Scientist: This site mixes oily side chains with charged ones, so a binder has to bury greasy surface without leaving a charge stranded. The target is a putative short-chain dehydrogenase/reductase from Actinomycetes, and the binder is a nanobody.

The target sequence is MTLDGKSVVITGAATGIGRGITECVVKAGARVTLVGRREEPLRDLADRYGPAVAYVAQDVSAPGAAERIVATAADRFGGVDAVVNNAGLARFGRLDESDPALFDAMFAVNVRAPAELVRRALPHLRARRGSVVNISSVGAVLSMPGRSFYGATKAALNSLTRSLARELAPDVRVNAIMPGPVDTPMWNETGLDEAATERLRVDLRSSTPMGRFGEDTEIGRWVCMLLDPESSGWVTGALIPVDGGRTA

The starting nanobody is QVQLVESGGGLVQAGDSLRLSCAASGRTTYDFLEAWFRQAPGKEREFVAAILLSSGFTYYADSVRGRFTISKDNAKNTVNLRMNSLKSEDTAIYYCAAYRFDYDFFDEAEELIYYWGQGTQVTVSS

A model of the two together, with the target as the first chain:
């Protein structure tokens, strides 16, 4: 599969799953506009990947963010062929102890910003018969105490995905990936000693039938497949678990 | 604002038992792990025990395994550390900590955030 010469916007591009998405999309030949809140990780990635990569240090939920992101991609790469909405905000807590302002912040980042970025990119996406991949979560469908606000945002993103898929067909495909637990260096930075860290990691993956964490590039390869019309041109409105069986 | 308050420290004799308690107030969006650490005079802070709140799984440093027990009291919303067979080497300031931890979608946080208590002194004399 190839994205040769395609202009792809990736939000949340420098951290977590976004690093694996960025790696796969760049290796597929795309020109990429990286978006994230912190400039340094974005600059490090852009330096690694060279002139095919631009970046925008931008909170996706800020006023005018979508306009600045699309303008940067258009100025550097001639337009937008695809949008990957990966930026997310997760904060957990019991309902009776949760700050209502965090509910609003999570919806702004996880739902409104994806919608606004697609809306602003839409003239480009239509003209180019482009596509959108939304990074949802198994949290959209799993009932998990302490995650009610977050889960609600990801369920809303799933609904948005399906509605926009029907609305924007046949010109623009819109799909979501629902990742399960992905490995990250942060599991080793808890402050626990090495033996306790390994036992914690084993326990964290015990609810996943495949018995391991996924890799960020395992998500990234699915993103590339969904962006490539040769591979997935008949796929729109899909909510695809990539979760080692966690939601089965 | 999360506040963690330790209690239960004090002066005891070697071989005695002691129970530390960590009470959380203002806790809203955190977490999956609560832990006890300790810092002896002139030494770096070291891990003692942790509990994964969603499952109740517990984790211990080798130096305390079999002697210390961490548990969660859901009714009081406290995490407790029962310390049996205390030794002079257990003398330290004991801190509780809690932090945000979510392995499904950690891409918007760029560092782990620990919330620490102010500590409670445990002194074990021979």
């Amino acid at each position: 599969m190839t994205l040769d010469g395609k202009s792809v916007v990736i939000t949340g591009a420098a951290t977590g799953i976004g690093r694996g998405i960025t790696e796969c999309v760049v290796k597929a030949g795309a020109r990429v506009t990286l978006v994230g809140r912190r400039e340094e990780p974005l600059r490090d990635l852009a330096d690694r990947y060279g002139p095919a990569v631009a970046y925008v240090a931008q909170d996706v939920s800020a006023p005018g963010a979508a306009e600045r992101i699309v303008a940067t991609a258009a100025d550097r790469f001639g337009g937008v062929d695809a949008v990957v909405n990966n930026a997310g905000l997760a904060r957990f807590g019991r309902l009776d102890e949760s700050d209502p302002a965090l509910f609003d912040a999570m919806f702004a980042v996880n739902v409104r910003a994806p919608a606004e970025l697609v809306r602003r990119a839409l003239p480009h996406l239509r003209a180019r018969r482009g596509s959108v991949v939304n990074i949802s979560s198994v949290g959209a469908v799993l009932s998990m105490p302490g995650r009610s606000f977050y889960g609600a945002t990801k369920a809303a993103l799933n609904s948005l995905t399906r509605s926009l898929a029907r609305e924007l067909a046949p010109d623009v495909r819109v799909n979501a990936i629902m990742p399960g637990p992905v490995d990250t260096p942060m599991w080793n930075e808890t402050g626990l000693d090495e033996a306790a860290t390994e036992r914690l990691r084993v326990d964290l993956r015990s609810s996943t039938p495949m018995g391991r964490f996924g890799e960020d590039t395992e998500i990234g390869r699915w993103v590339c497949m969904l962006l490539d019309p040769e591979s997935s041109g008949w796929v729109t409105g899909a909510l695809i678990p990539v979760d080692g069986g966690r939601t089965a | 604002q999360v506040q963690l308050v330790e209690s239960g420290g004090g002066l005891v004799q070697a071989g005695d038992s002691l129970r530390l308690s960590c009470a959380a107030s203002g806790r809203t969006t955190y977490d999956f792990l609560e832990a006890w650490f300790r810092q002896a005079p002139g030494k770096e802070r070291e891990f003692v025990a942790a509990i994964l709140l969603s499952s109740g799984f517990t984790y211990y440093a080798d130096s305390v395994r079999g002697r210390f027990t961490i548990s969660k009291d859901n009714a009081k919303n406290t995490v407790n550390l029962r310390m049996n067979s205390l030794k002079s080497e257990d003398t330290a300031i004991y801190y509780c900590a809690a932090y945000r931890f979510d392995y499904d979608f950690f891409d918007e946080a760029e560092e782990l955030i620990y919330y620490w208590g102010q500590g409670t002194q445990v002194t074990v004399s021979s």

Colleague: Each chain is numbered sequentially, with no antibody scheme. All the structures and binding effects we discuss come from a prediction model, and none is measured in a laboratory.

Scientist: The first candidate has Leu52Phe in CDR2 and Glu110Gln in CDR3. Leu52 rests against target Leu200, while Glu110 touches target Thr15 and forms a salt bridge with Arg38. How does its predicted binding stack up against the start?

Colleague: Far behind, so the start remains the running best. No reliable pose emerges. Losing a charge pair or crowding Leu200 could each hurt, and the two cannot be separated.

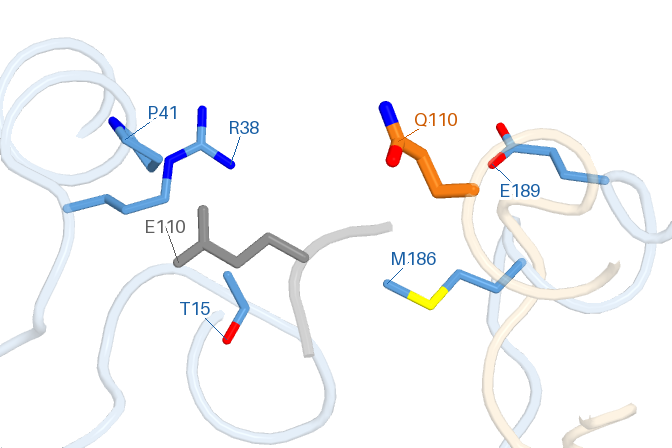
Glu110Gln overlaid on the earlier pose near target Thr15 and Arg38, with the old side chain gray, the new one orange and target residues blue. Here and below, any dashes link polar atoms that lie close in one sampled model; the text goes by what most predictions agree on, which may be fewer bonds.

Scientist: Take Thr28Ile with Tyr59Phe. Thr28 in CDR1 only grazes the target. Tyr59 in CDR2 lies against target Arg199, Leu200 and Asp203, and hydrogen-bonds to Asp203. Would you expect the pair to destabilise the complex?

Colleague: Yes, it is likely much less stable, so neither stays. The pose is uncertain. Phenylalanine lacks the hydroxyl that can bond to Asp203, a plausible cause, though Thr28Ile may contribute.

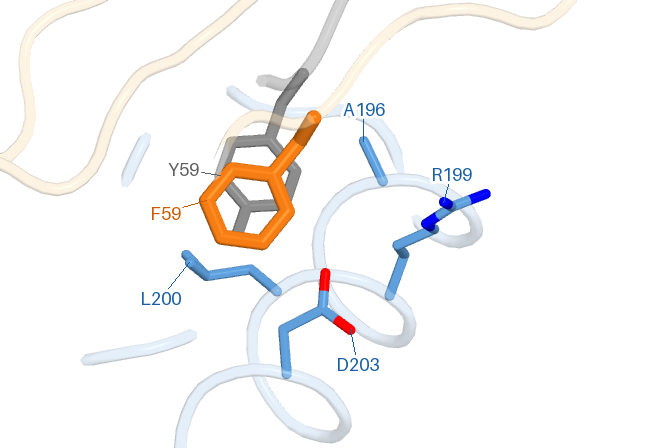
Tyr59Phe beside target Arg199, Leu200 and Asp203.

Scientist: Phe32 in CDR1 has no lasting contact with the target. Would the binder bind better or worse after Phe32Leu?

Colleague: Worse, by the prediction, and it is dropped. There is no dependable pose, and the contacts don't explain the loss. Perhaps the ring supports the nanobody's own loops.

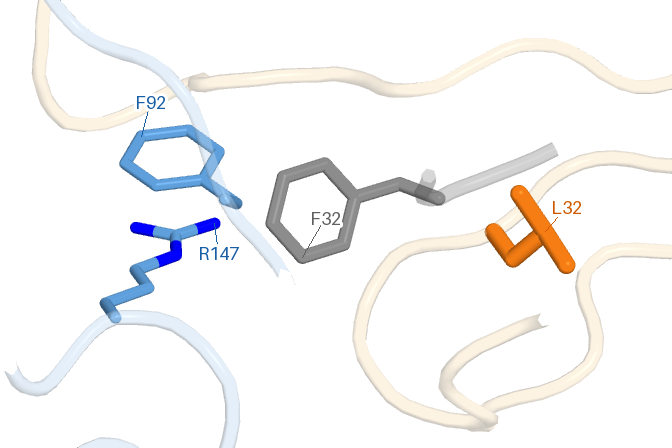
Phe32Leu with target Phe92 and Arg147.

Scientist: Another candidate combines Phe32Tyr, Leu33Val and Asp104Gly. Leu33 sits against target Leu192 and Leu200, and Asp104 in CDR3 pairs with target Arg147. My budget only covers predicted improvements. Does this qualify?

Colleague: It doesn't; computed binding falls sharply, with no trustworthy pose. Glycine removes a salt bridge and loosens the backbone, and valine shortens an oily contact, but the blame cannot be assigned.

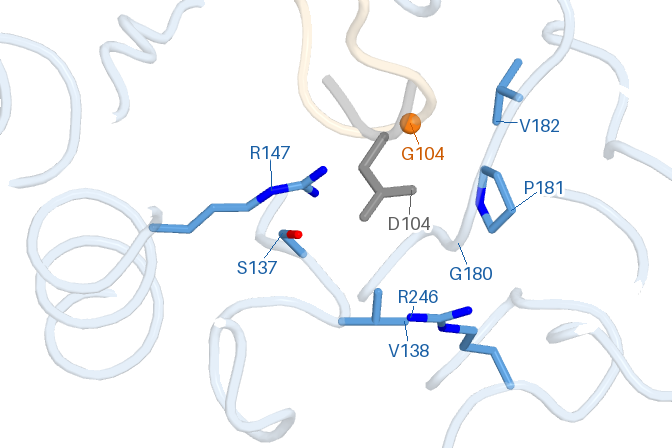
Asp104Gly among target Val138, Arg147 and Arg246.

Scientist: Asp102 in CDR3 also forms a salt bridge with target Arg147, and touches Phe92. Is it correct to say that Asp102Gln is predicted to outperform the running best?

Colleague: No, it is predicted to underperform, so aspartate stays. The binder shifts, Gln102 lies against target Arg91, and binder Glu110 loses its salt bridge too. A neutral amide probably anchors the loop to Arg147 less well than a carboxylate.

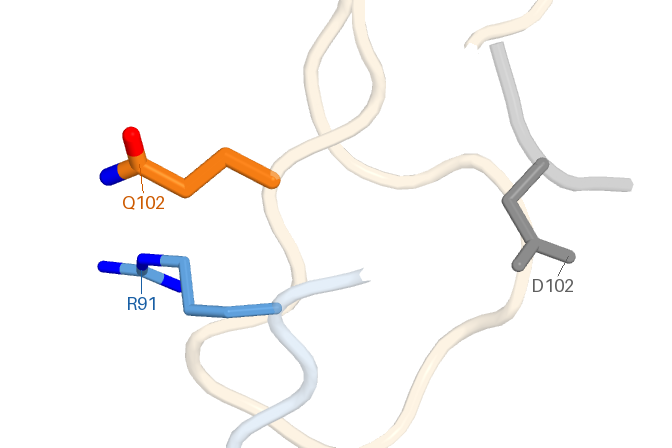
Asp102Gln near target Arg91, with the earlier binder overlaid on the candidate's pose.

Scientist: Consider Tyr103Ile, Phe105Val and Ala109Leu, all in CDR3. Tyr103 contacts target Trp187 and Leu204, Phe105 contacts target Phe92 and Tyr150, and Ala109 brushes target Met186. Are these likely to reinforce the interaction?

Colleague: Yes, it is likely reinforced, and this becomes the running best. Ile103 keeps the old partners and adds target Pro181 and Phe213. Val105 holds the same neighbours, and Leu109 still only brushes Met186. Compact branched side chains may seat the loop better, though no single mutation can take the credit.

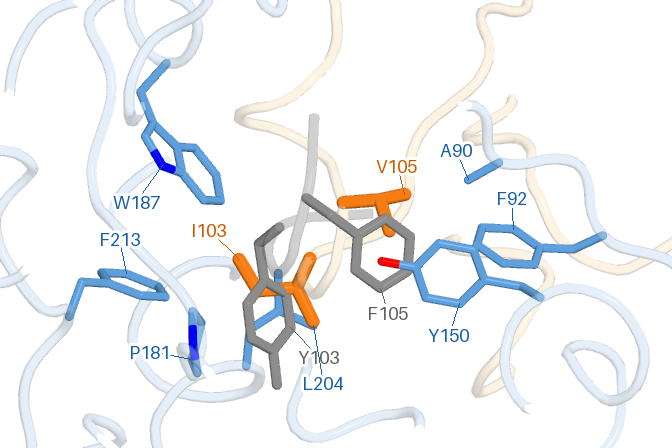
Tyr103Ile and Phe105Val among target Phe92, Tyr150, Pro181, Trp187, Leu204 and Phe213.

Scientist: Now Tyr30Asp, Asp31Asn and Glu110Tyr. Here Tyr30 in CDR1 leans on target Arg94, Pro145 and Gly146, Asp31 skims target Phe92, and Glu110 pairs with target Arg38. Where does predicted binding stand against the running best?

Colleague: Well behind it, and all are discarded. The binder moves, Asp30 has no stable contact, Asn31 skims target Arg147, and Tyr110 lands on target Phe92 and Met186. Giving up both ring packing and a salt bridge may be what dislodges it.

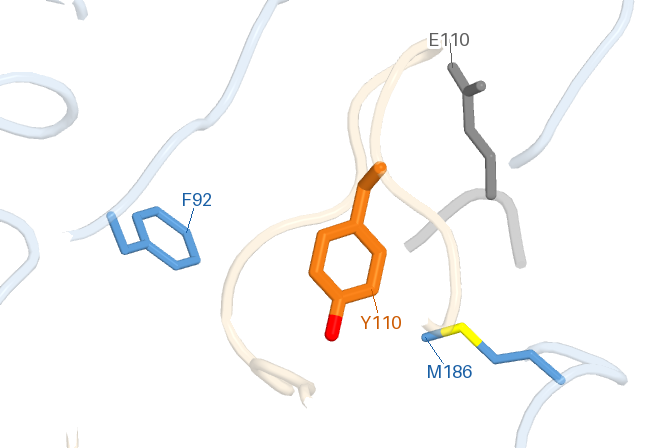
Glu110Tyr near target Phe92 and Met186, with the earlier binder overlaid on the candidate's pose.

Scientist: Ile103 sits among target Pro181, Trp187, Leu204 and Phe213. Would you expect Ile103Lys to destabilise the complex?

Colleague: Yes, the prediction is severe destabilisation, so isoleucine stays. In a shifted pose, Lys103 lies against target Ala90 and makes a backbone hydrogen bond with Arg91, while binder Asp102 loses Arg147. Burying a charge in that oily pocket is presumably too costly.

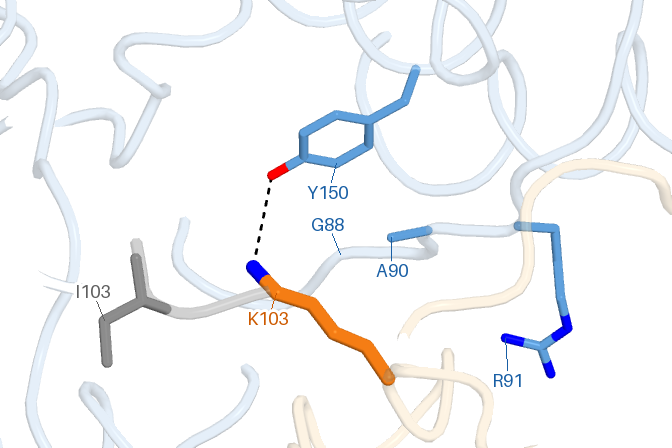
Ile103Lys near target Ala90 and Arg91, with the earlier binder overlaid on the candidate's pose.

Scientist: In CDR3, Phe101 touches target Trp187, Leu200 and Leu204, and Phe106 touches target Met186 and Trp187. Is binding expected to be better or worse after Phe101Ile with Phe106Met?

Colleague: Better, in the model, and both join the running best. Ile101 keeps only Trp187, and Met106 retains the old partners. Binder Arg100 gains a hydrogen bond to the backbone of target Pro145, and Leu109 reaches target Phe92. Slimmer side chains may let the loop settle, though either mutation could be responsible.

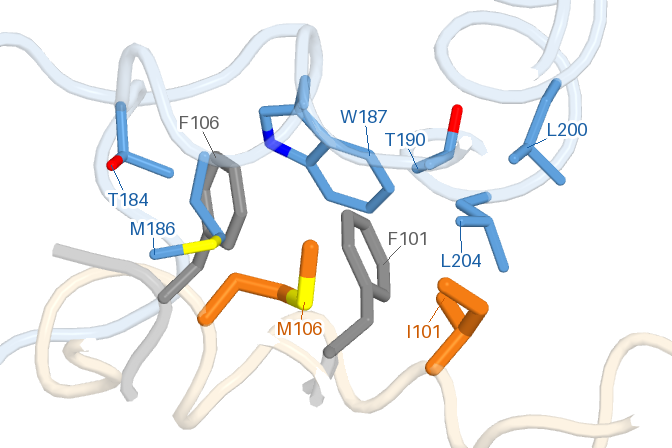
Phe101Ile and Phe106Met around target Met186, Trp187, Leu200 and Leu204.

Scientist: What about Asp31Gly with Tyr99Phe? Asp31 now has no regular partner. Tyr99 in CDR3 rests on target Thr190 and hydrogen-bonds to its backbone. Does this candidate earn a place in my budget?

Colleague: It doesn't; predicted binding is about flat, so the running best stands. Gly31 remains out of contact, and Phe99 keeps the packing without the hydrogen bond. Binder Tyr114 also loses bonds to the target backbone. The hydroxyl at 99 looks dispensable, unless compensating changes mask its loss.

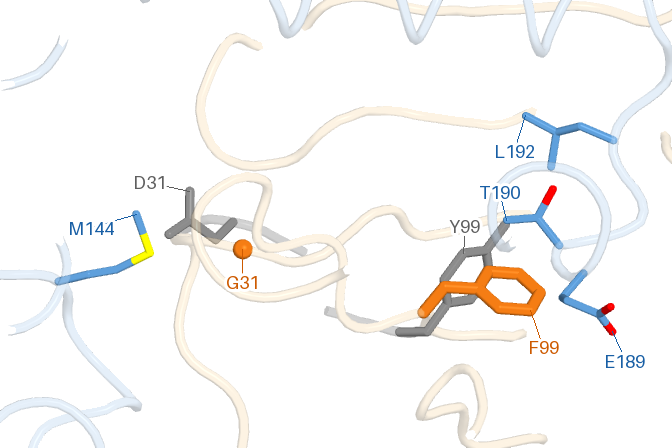
Tyr99Phe and Asp31Gly, with target Glu189, Thr190 and Leu192.

Scientist: Ile103 currently touches target Pro181, Trp187, Leu204 and Arg246. Is it fair to say that Ile103Tyr outperforms the running best in predicted binding?

Colleague: No, it is expected to underperform badly, and it is set aside. Tyr103 still meets Pro181, Trp187 and Leu204 and gains a backbone hydrogen bond with target Val182. But the binder shifts, and its Arg100 loses target Phe92 and Pro145. The larger ring probably fits only by displacing the loop.

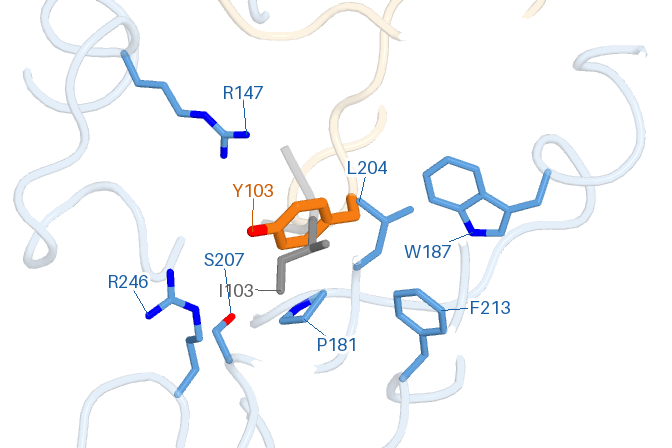
Ile103Tyr among target Pro181, Trp187, Leu204 and Arg246.

Scientist: Asp31 in CDR1 still makes no consistent contact. Is the interaction likely to be reinforced by Asp31Tyr?

Colleague: No, it is likely undermined by a wide margin, so Asp31 stays. Tyr31 finds no partner either, yet the pose changes, and binder Arg100 and Asp102 lose target Phe92. Direct contacts don't account for this. Since glycine seems tolerated, added bulk may disturb the binder's loops.

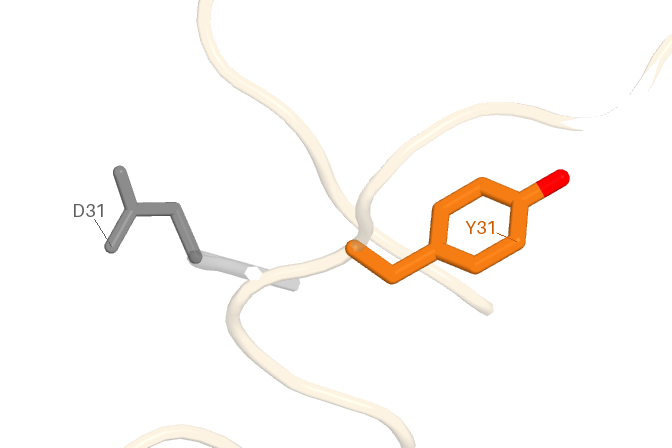
Asp31Tyr, with the earlier binder overlaid on the candidate's pose and no target residue near enough to draw.

Scientist: Tyr99 packs against target Thr190 and bonds to its backbone. How does Tyr99Leu compare with the running best on predicted binding?

Colleague: It comes out ahead and becomes the running best. Leu99 keeps the packing without the hydrogen bond. Binder Leu52 gains target Leu204, although Tyr114 loses its bond to target Glu189. Because the phenylalanine candidate is merely level, I infer that replacing the ring matters more than removing the hydroxyl.

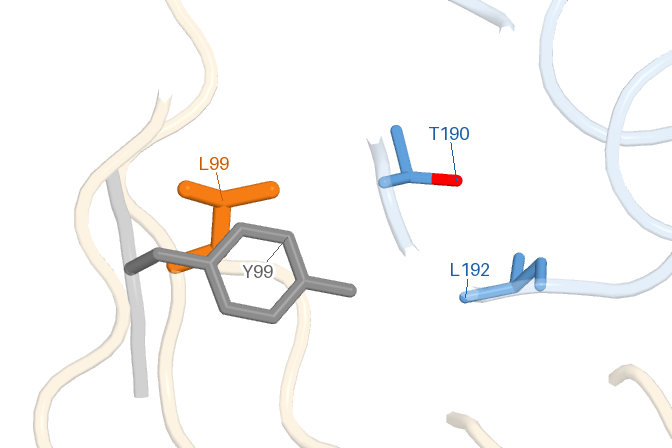
Tyr99Leu beside target Thr190 and Leu192.

Scientist: Take Leu52Trp, Asp104Glu and Leu109Val. Leu52 contacts target Leu200 and Leu204. Asp104 lies against target Val138 and Arg147, with salt bridges to Arg147 and Arg246. Leu109 touches target Ala90 and Phe92. Would you expect a destabilised complex?

Colleague: Yes, it is likely destabilised, and none is kept. Glu104 preserves the salt bridges but no longer packs against Arg147. Trp52 loses Leu200, and Val109 just grazes target Met186. With the charges still paired, poorer packing is the likelier cause, though no mutation is isolated.

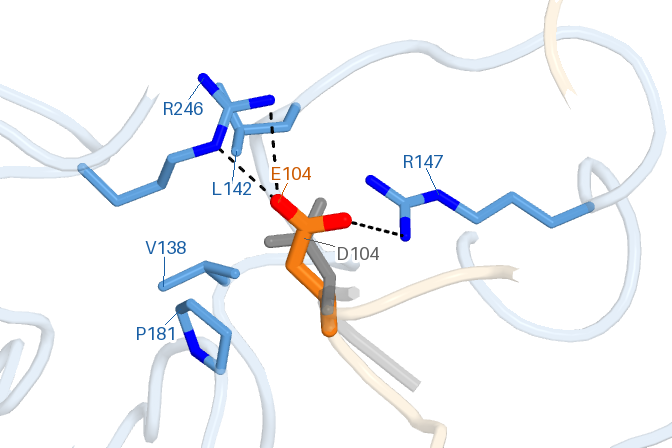
Asp104Glu among target Val138, Arg147 and Arg246.

Scientist: Ile103 now contacts target Pro181, Trp187, Leu204, Phe213 and Arg246. Would binding be better or worse after Ile103Phe?

Colleague: Worse, the model suggests, so isoleucine remains. Phe103 loses Trp187 and Arg246, and neighbouring Ile101 loses its present contact with target Leu204. Taken with lysine and tyrosine, this suggests the pocket selects for compact shape as well as oiliness.

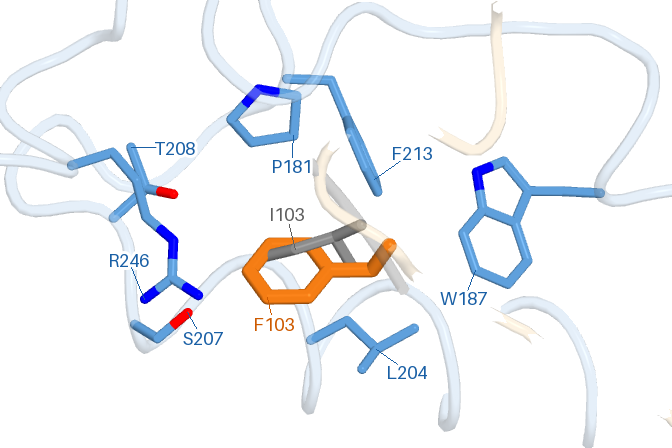
Ile103Phe among target Pro181, Trp187, Leu204, Phe213 and Arg246.

Scientist: Val105 lies against target Phe92 and Tyr150. If I pay only for predicted gains, does Val105Thr qualify?

Colleague: It doesn't; computed binding goes down, and valine stays. Thr105 touches the same rings, but binder Glu108 loses its salt bridge with target Lys154, and Ile103 and Leu109 lose some packing. Threonine is about valine's size, so the likely cost is a hydroxyl in oily surroundings.

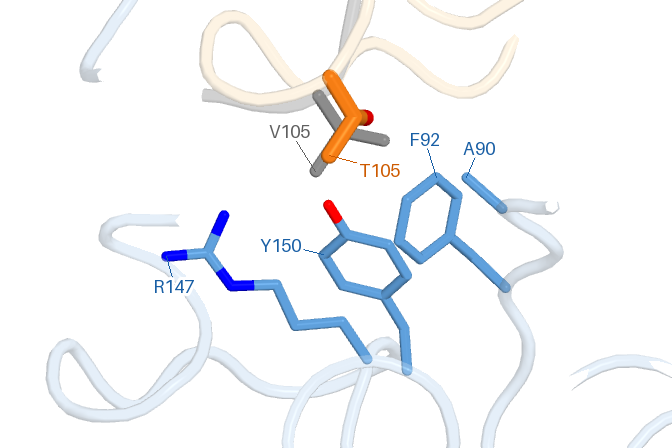
Val105Thr beside target Phe92 and Tyr150.

Scientist: Which design is best overall?

Colleague: The one carrying Tyr99Leu, Phe101Ile, Tyr103Ile, Phe105Val, Phe106Met and Ala109Leu, all in CDR3. It is predicted to bind far better than the start, with a confidently modelled interface.

Its sequence is QVQLVESGGGLVQAGDSLRLSCAASGRTTYDFLEAWFRQAPGKEREFVAAILLSSGFTYYADSVRGRFTISKDNAKNTVNLRMNSLKSEDTAIYYCAALRIDIDVMDELEELIYYWGQGTQVTVSS

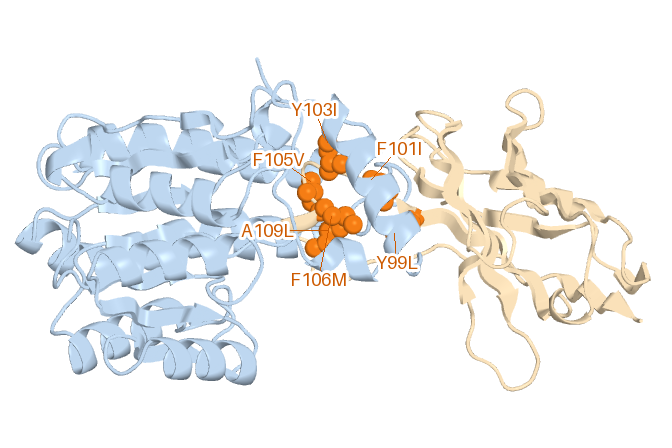
The whole final complex, with the target pale blue, the binder pale orange and side chains that differ from the start as orange spheres.

Scientist: So what does this target want from a binder?

Colleague: The predictions favor a CDR3 with non-aromatic, oily side chains at its main packing positions. The clearest cases are isoleucine at 103 in the target's Pro181, Trp187, Leu204 and Phe213 pocket, valine at 105 against Phe92 and Tyr150, and leucine at 99 on Thr190. Ile101, Met106 and Leu109 fit the pattern, though their evidence comes from combined mutations.

They also favor keeping the binder's acids paired: Asp102 with target Arg147 and, less directly supported, Asp104 with Arg147 and Arg246, Glu108 with Lys154, and Glu110 with a nearby arginine, Arg37 in the final model. Binder Leu33, Leu52 and Tyr59 cover the patch around target Leu200, with Tyr59 bonding to Asp203.

On these predictions, avoid a ring or lysine at 103, a hydroxyl at 105 and a neutral amide at 102. Treat CDR1 cautiously too, since tyrosine at 31 and leucine at 32 both weaken modelled binding from positions with no lasting target contact.